The starting design was a 77-residue helical minibinder modelled against a phage tail assembly protein from Ascidiaceihabitans. All structures and changes in binding described here were computed, and none was checked by experiment.

Target sequence (possibly one domain of the protein): MSTFTVTKNPEFTTDVEVMQPTGNGHDKKILRTRFRVVPNSEANEFDLSTFEGTQAYLDHIVITFENLVDENKDPMICDANLRSDLMDLPYIQNALVSAYTSALVGAKRGN

Starting binder sequence: NFEEYAKESNELYAEHMEEVEKKDEDYDELFEDFFEELEKIFDDFKDSSSPEELRFLKIFLKFMMNQFIRLLEKKLQ

Co-folded model of the target and the binder:
């Protein structure tokens, strides 16, 4: 008999494809992101047409980044300041919104 | 196909962001060019999208436009 486990604040980790400008076009980089699954009633409260709404949305759904290295390729811990600095970059905001939305769309198709 | 739609839209943003960094003026033209291309991508995907997917496409379209407007506003400061 299969069961359904109720998880109060489910999380998932995914590799987010970031389109980083380079001066000669763009590079595709991977930003491993841990997201919080947010119920639709909460997600609908954020206004993505505004900067403030977008920042609030991302701050709500993004827990942390897991594959960060410095210029010497040494691992970095994603503290609150680094998380905030990365999420202030528009091409990172674009990637995070699209990756989370894609996960939501994919889950609905699975039904 | 939201994933493919978003990928094309994000690539477009990155390419136009580079053009904004290079230019010191003509921001109205840059916005019009970005908006026209973004709408073209939306149009390519809208007919193959379910009503629920179409809602997400429209939300992301508005989001990307506002991201570009913000980029231009920052450049003007």

The binder met the target through its first and third helices. Binder F2, F56, F60, F63 and M64 lay along a helical stretch of the target from N94 to V105, where binder N10 hydrogen-bonded to target S98 and binder Q67 to target Q93, N94 and the backbone of P90. Binder K7, E11, Y13, A14 and M17 covered an adjoining surface formed by target M19, P21, H26, P90 and Y91. At one end of the third helix, binder E52 and E53 formed salt bridges with target K108 and R109, and toward the other, binder N66 and R70 reached target S49 and F51.

## Step 1: F63T/Q67E

The binder with F63T/Q67E was predicted to be a much weaker hit than the parent sequence, here the starting design. Binder F63 had rested against target T54, N94 and V97, next to the hydrogen bonds of binder Q67. The variant could not be placed reliably on the target. Threonine offers less nonpolar surface, and glutamate replaces a hydrogen-bond donor with a negative charge, so either substitution could have been responsible. Neither was kept.

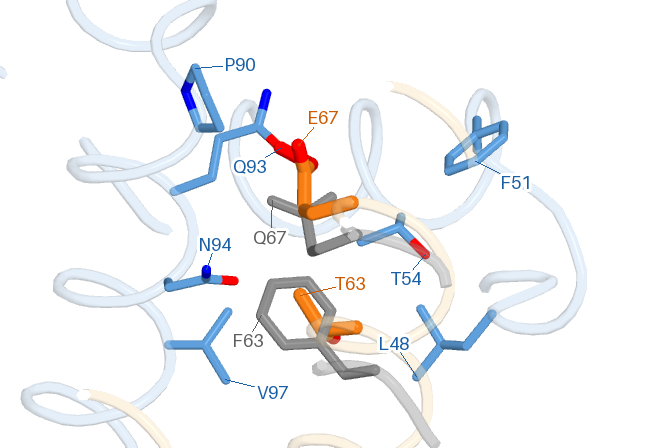
F63T/Q67E beside target T54, P90, Q93, N94 and V97, with old side chains in gray, new ones in orange and target residues in blue. Only one of the repeated predictions is pictured each time, with dashes for its possible hydrogen bonds; the text goes by what most predictions agree on, which may be fewer bonds.

## Step 2: N1H/M64D

Taking on N1H/M64D resulted in a predicted loss of binding, and the pair was dropped. Binder N1 had only grazed target R109, whereas binder M64 had leaned on target N94. Neither replacement held a steady contact, and the salt bridge from binder E53 to target R109 disappeared. Exchanging a long nonpolar side chain for a short charged one was the likelier cause, although it was not tested alone.

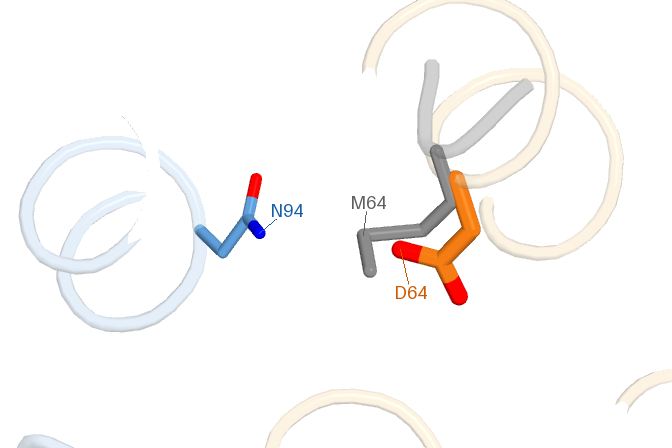
M64D beside target N94.

## Step 3: F2L/F56A

Once F2L/F56A was made, the binder was expected to grip the target far more loosely than the parent sequence. Binder F2 had covered target S98, T101, S102 and V105, sharing T101 and V105 with binder F56. No dependable complex emerged for the variant. Removing both rings plausibly stripped much of the nonpolar cover from this face of the target helix. The parent sequence was retained.

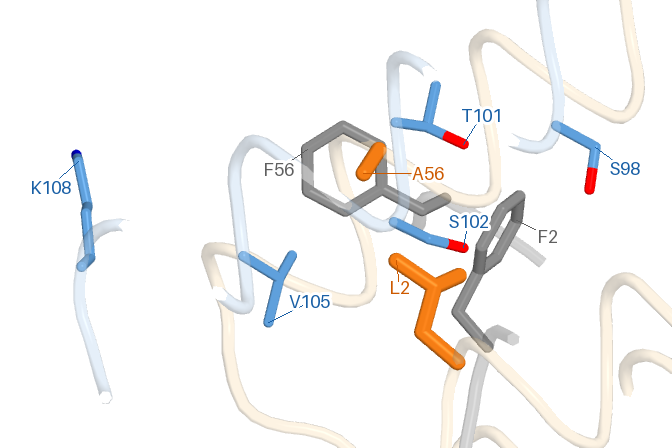
F2L/F56A with target S98, T101, S102, V105 and K108.

## Step 4: F56A/Q67N

For F56A/Q67N, the computed binding outlook was strongly negative, and neither substitution was kept. Binder A56 still touched target T101 but no longer reached V105. Binder N67 preserved the hydrogen bonds to target Q93 and N94 but lost the one to the P90 backbone. Binder F60 also left target V97, while binder F63 exchanged target N94 for Y57 and L58, suggesting that the shorter side chains let the third helix settle differently.

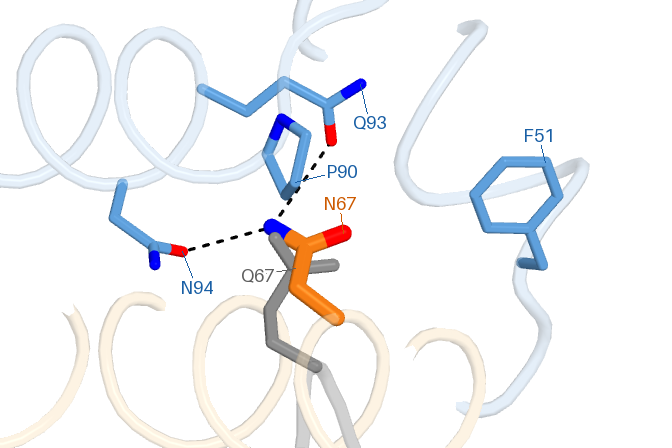
Q67N among target F51, P90, Q93 and N94.

## Step 5: Y13F/I59L

The prediction flagged Y13F/I59L as probably tighter than the parent sequence. Binder F13 lay against target P90 as the tyrosine had, and binder L59 made no steady contact where isoleucine had brushed target L48. Elsewhere, binder R70 gained a hydrogen bond to the backbone of target T50, and binder M17 lost target P21. A ring without a hydroxyl may have suited the nonpolar proline better, but the contacts did not clearly explain the gain. This variant became the parent sequence.

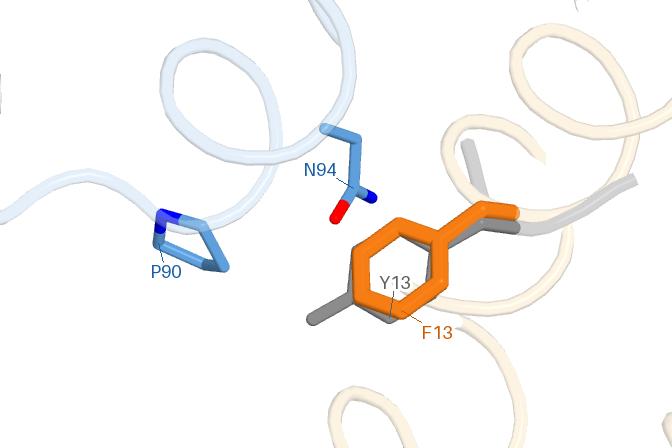
Y13F beside target P90 and N94.

## Step 6: E11I/F60Q

The binder carrying E11I/F60Q was modelled as a far weaker hit than the parent sequence and was discarded. Binder I11 touched target M19 and H26 just as the glutamate had. Binder Q60 kept target S98 but lost V97, and binder N10 and A14 both parted from target M19. A polar amide is a poor replacement for a ring lying on valine, which made F60Q the more plausible cause.

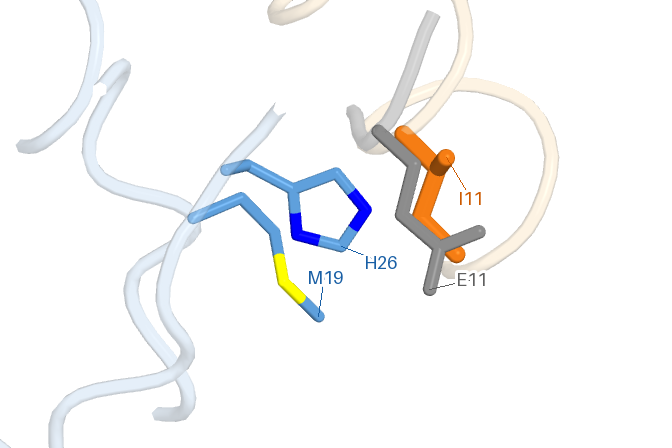
E11I beside target M19 and H26.

## Step 7: E15D/S50K

Introducing E15D/S50K produced essentially no change in predicted binding. Binder D15 retained the glutamate's hydrogen bond to target H26 despite its shorter reach, and binder position 50, in a loop, had no steady target contact as serine or lysine. A few neighbouring contacts shifted without evident net effect. The parent sequence stayed as it was.

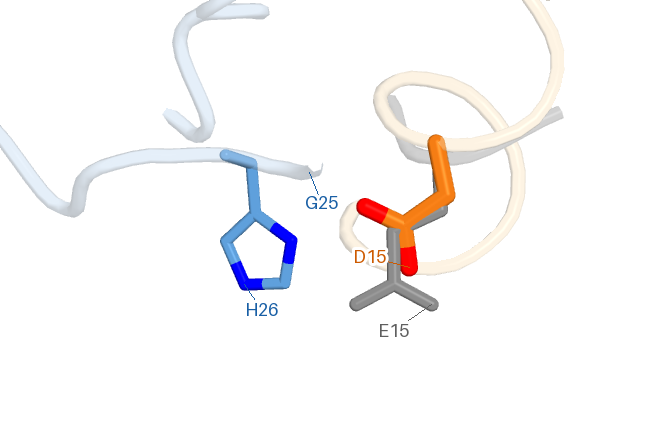
E15D near target G25 and H26.

## Step 8: F13M/R70Q

With F13M/R70Q in place, the computed grip was much looser than that of the parent sequence. Binder F13 had covered target P90, while binder R70 had lain along target T50 and F51 and hydrogen-bonded to the backbone of S49 and T50. The variant's position on the target was uncertain. Aromatic rings stack well on proline, so methionine may have been a poor substitute, but the cost could not be separated from that of losing the arginine. Both substitutions were dropped.

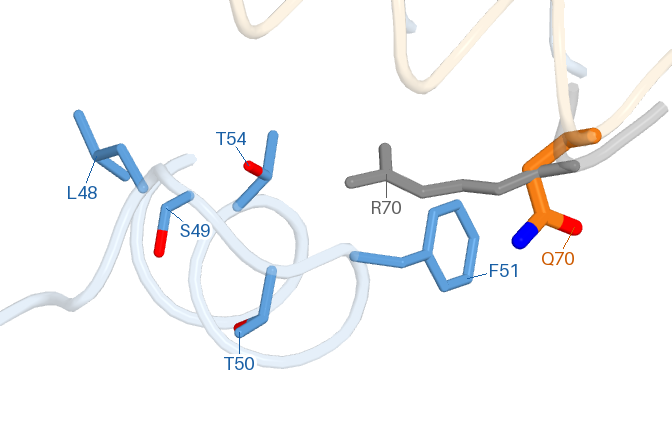
R70Q near target S49, T50 and F51.

## Step 9: F2S/S50W

The predicted outlook for F2S/S50W was strongly unfavourable, and the pair was not kept. Binder F2 had spanned target S98, T101, S102 and V105, whereas binder S50 had no regular partner. The variant found no well-defined binding mode. A small polar serine could hardly replace the broad surface of the ring, although harm from a bulky tryptophan in the loop could not be excluded.

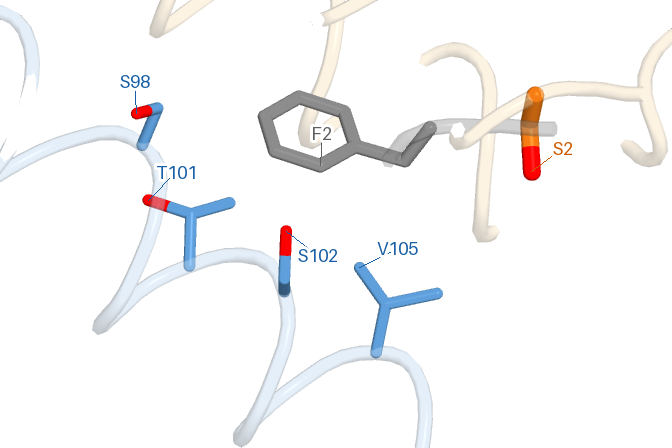
F2S near target S98, T101, S102 and V105, with the variant superimposed on the earlier design's pose.

## Step 10: F13H/F56S

F13H/F56S was flagged in the modelling as probably far looser than the parent sequence. The substitutions replaced the binder rings that had met target P90 and target T101 and V105, respectively, and no reliable arrangement of the complex remained. Both put more polar groups opposite largely nonpolar surfaces, so either could have contributed. The parent sequence was retained.

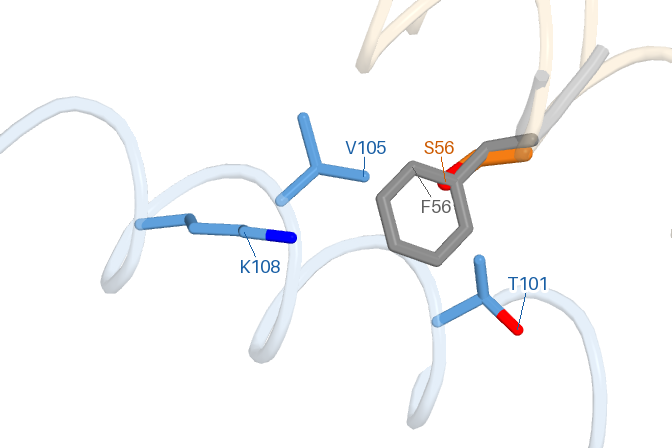
F56S near target T101, V105 and K108, with the variant overlaid on the earlier design's pose.

## Step 11: E15A/F56Y

The binder with E15A/F56Y was predicted to be a hit comparable to the parent sequence, which it did not replace. Binder A15 gave up the hydrogen bond to target H26. Binder Y56 kept the ring contacts with target T101 and V105 and added a hydrogen bond to K108. The gain and loss may have cancelled, or both may have been minor. In either case, position 56 appeared to tolerate a second kind of aromatic ring.

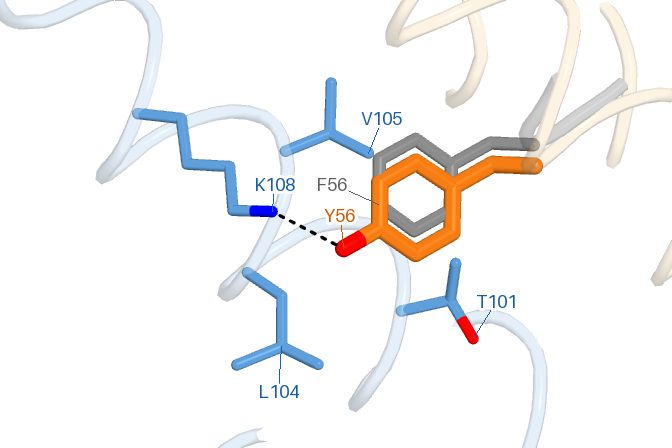
F56Y among target T101, L104, V105 and K108.

## Step 12: F2L/N10L

Taking on F2L/N10L led to a large computed loss of binding, and neither substitution was kept. Binder L2 reached only target V105, leaving S98, T101 and S102. Binder L10 still touched target M19 and N94 and added A95, but could not make the asparagine's hydrogen bond to target S98. Binder F56 also lost target V105. The added nonpolar contact apparently did not make up for the missing ring and hydrogen bond.

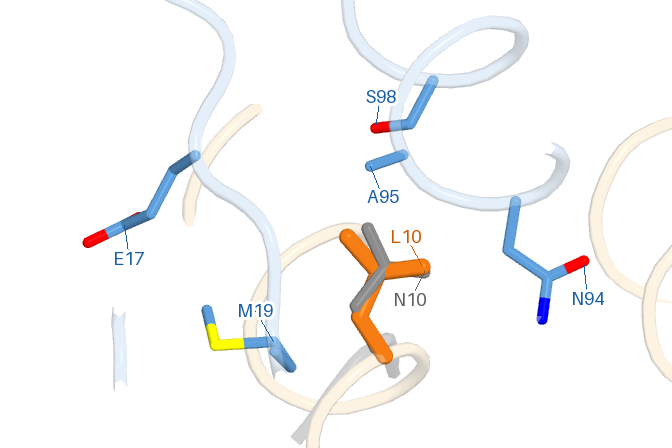
N10L among target M19, N94, A95 and S98.

## Step 13: E3A/F13R

After E3A/F13R, the binder was predicted to hold the target far more loosely than the parent sequence. Binder E3 had only skimmed target S102, while binder F13 had sat on target P90. The variant could not be positioned with any certainty. Given the marginal contact at position 3, a flexible, charged arginine opposite the proline seemed the likelier cause. The pair was discarded.

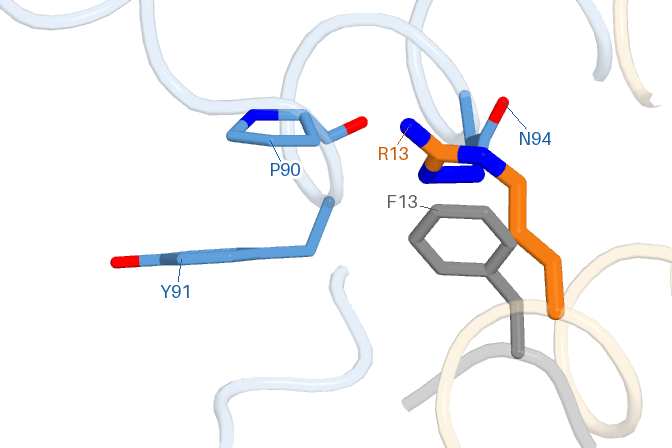
F13R near target P90, Y91 and N94.

## Step 14: Q67I/R70Y

For Q67I/R70Y, the modelled binding outlook was sharply negative, and the parent sequence was retained. Binder Q67 had hydrogen-bonded to target Q93 and N94, and binder R70 to the backbone of target S49 and T50. No trustworthy complex was obtained. An isoleucine side chain cannot satisfy the target's amides, which offered one explanation, though the tyrosine's share was unknown.

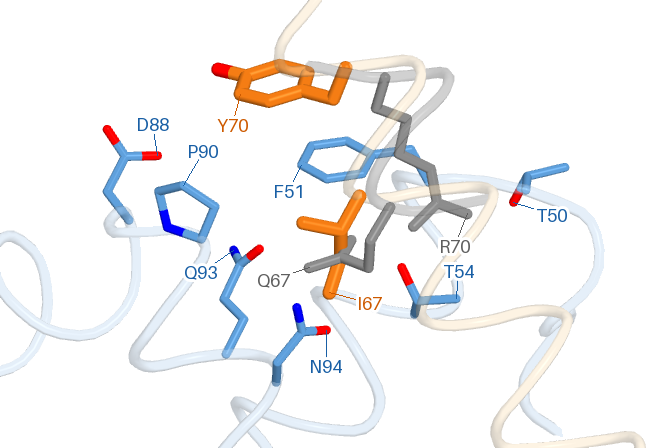
Q67I/R70Y with target T50, F51, P90, Q93 and N94.

## Step 15: N66G/R70H

The calculation flagged N66G/R70H as probably indistinguishable from the parent sequence, and the pair was not carried forward. Binder position 66 made only glancing contact with target S49 before and after. Binder H70 stayed against target F51 but lost the arginine's hydrogen bonds to the backbone of target S49 and T50. Those bonds therefore seemed dispensable, at least with histidine in this position.

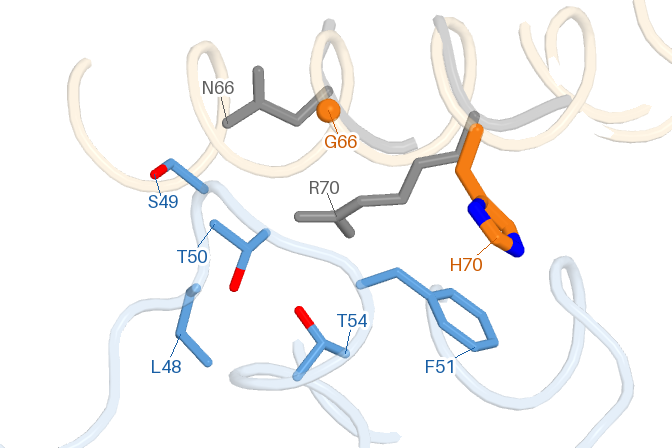
N66G/R70H near target L48, S49, T50 and F51.

## Step 16: N10T/F60W

The binder bearing N10T/F60W was computed to be a much weaker hit than the parent sequence and was dropped. Binder T10 kept target M19 but lost both the contact with N94 and the hydrogen bond to S98. Binder W60 still met target V97 and S98, while contacts shifted along the first helix, including the loss of binder K7 from target M19. The shorter threonine, crowding by the larger tryptophan, or both could have disturbed the fit.

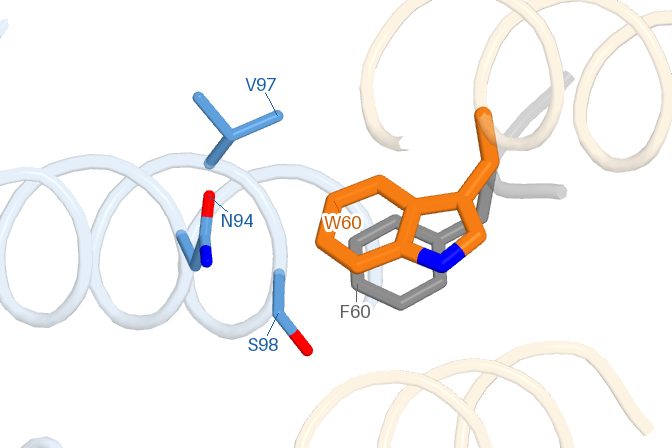
F60W beside target N94, V97 and S98.

## Step 17: K22E/R70H

Introducing K22E/R70H left predicted binding about the same, and the parent sequence was kept. Binder position 22 only brushed target G23, whichever charge it carried. Binder H70 again rested on target F51 without the backbone hydrogen bonds, and binder Q67 also came against that ring. This supported the inference from step 15 that arginine was not essential here.

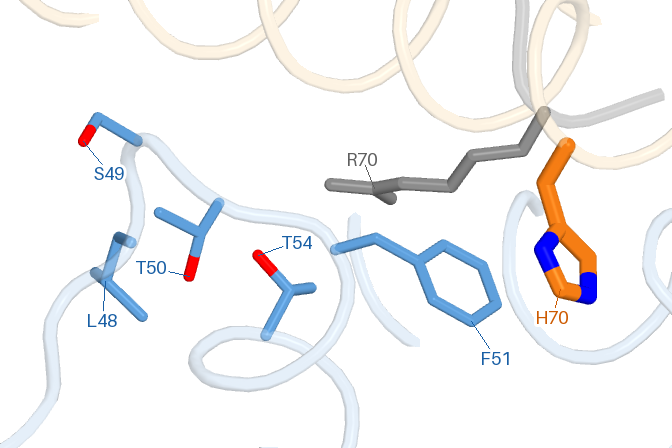
R70H near target S49, T50, F51 and T54.

## Step 18: A6F/E11I

Once A6F/E11I was made, the binder was expected to grip the target more tightly than the parent sequence, and both substitutions were carried forward. Binder A6 had scarcely reached target S98, whereas F6 lay against S98 and T101, taking over the S98 contact from binder F2. Binder I11 retained target M19 and H26, offering the methionine a more nonpolar neighbour. In the third helix, binder L59 and K62 gained contacts with target S49, and binder F63 with target F51.

The new ring plausibly filled unused space, although neither substitution was isolated. The presence of E11I here also pointed to F60Q as the cause of the predicted loss in step 6.

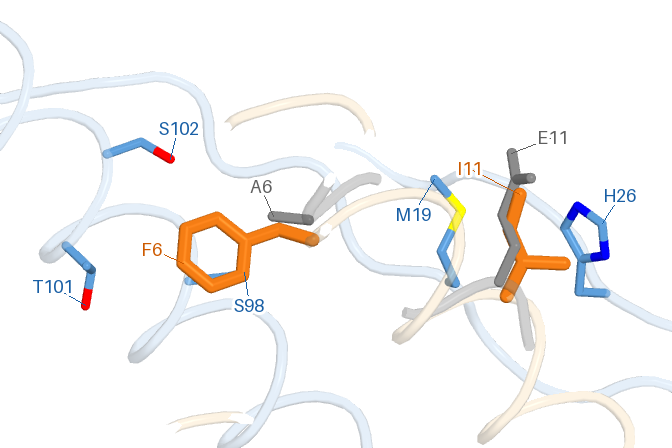
A6F/E11I with target M19, H26, S98, T101 and S102.

## Step 19: E21A/F60Q

The predicted outlook for E21A/F60Q was strongly negative against the new parent sequence, and the pair was discarded. Binder E21 had made no lasting target contact, whereas binder F60 had covered target V97 and S98. The variant had no reliable placement. A second large setback involving F60Q, now with a different partner, strengthened the inference that this site needed a nonpolar side chain.

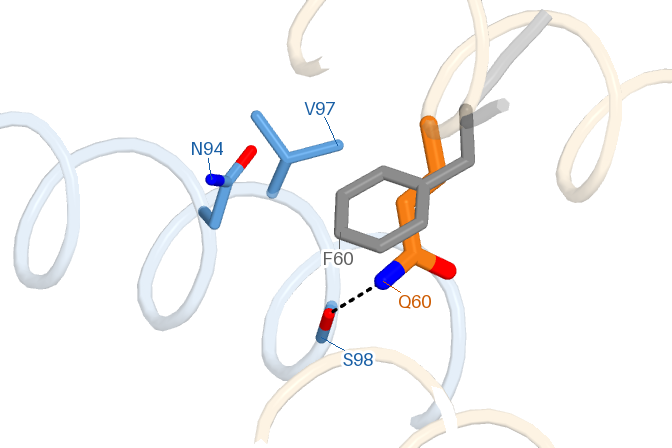
F60Q beside target N94, V97 and S98.

## Final design and target preferences

The best design was that of step 18, which carried A6F/E11I/Y13F/I59L. It was predicted to bind better than the starting design, with a confidently modelled interface.

Final binder sequence: NFEEYFKESNILFAEHMEEVEKKDEDYDELFEDFFEELEKIFDDFKDSSSPEELRFLKLFLKFMMNQFIRLLEKKLQ

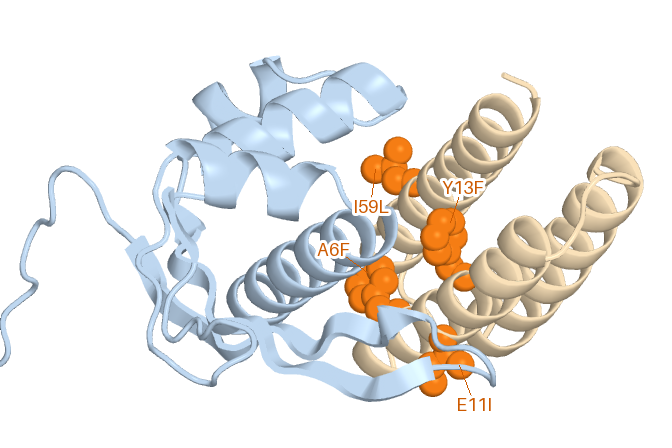
The whole final complex, with the target in pale blue, the binder in pale orange and the A6F/E11I/Y13F/I59L side chains as orange spheres.

The predictions favoured aromatic cover along the target helix from N94 to V105, supplied by binder F2, F6, F56, F60 and F63, with tyrosine also accepted at position 56. On the adjoining surface they favoured binder F13 against target P90 and accommodated binder I11 beside target M19. Among these nonpolar contacts, they favoured keeping the amides of binder N10, bonded to target S98, and binder Q67, bonded to target Q93, N94 and the P90 backbone. Because substitutions came in pairs, these assignments to single positions remained inferences.

Binder positions 15, 22, 50, 66 and 70 each accepted at least one substitution with little predicted effect. The changes to avoid, on the same evidence, were smaller or polar replacements for the interface phenylalanines (other than tyrosine at 56), aspartate at binder position 64, loss or shortening of the amides at 10 and 67, and possibly a larger ring at 60.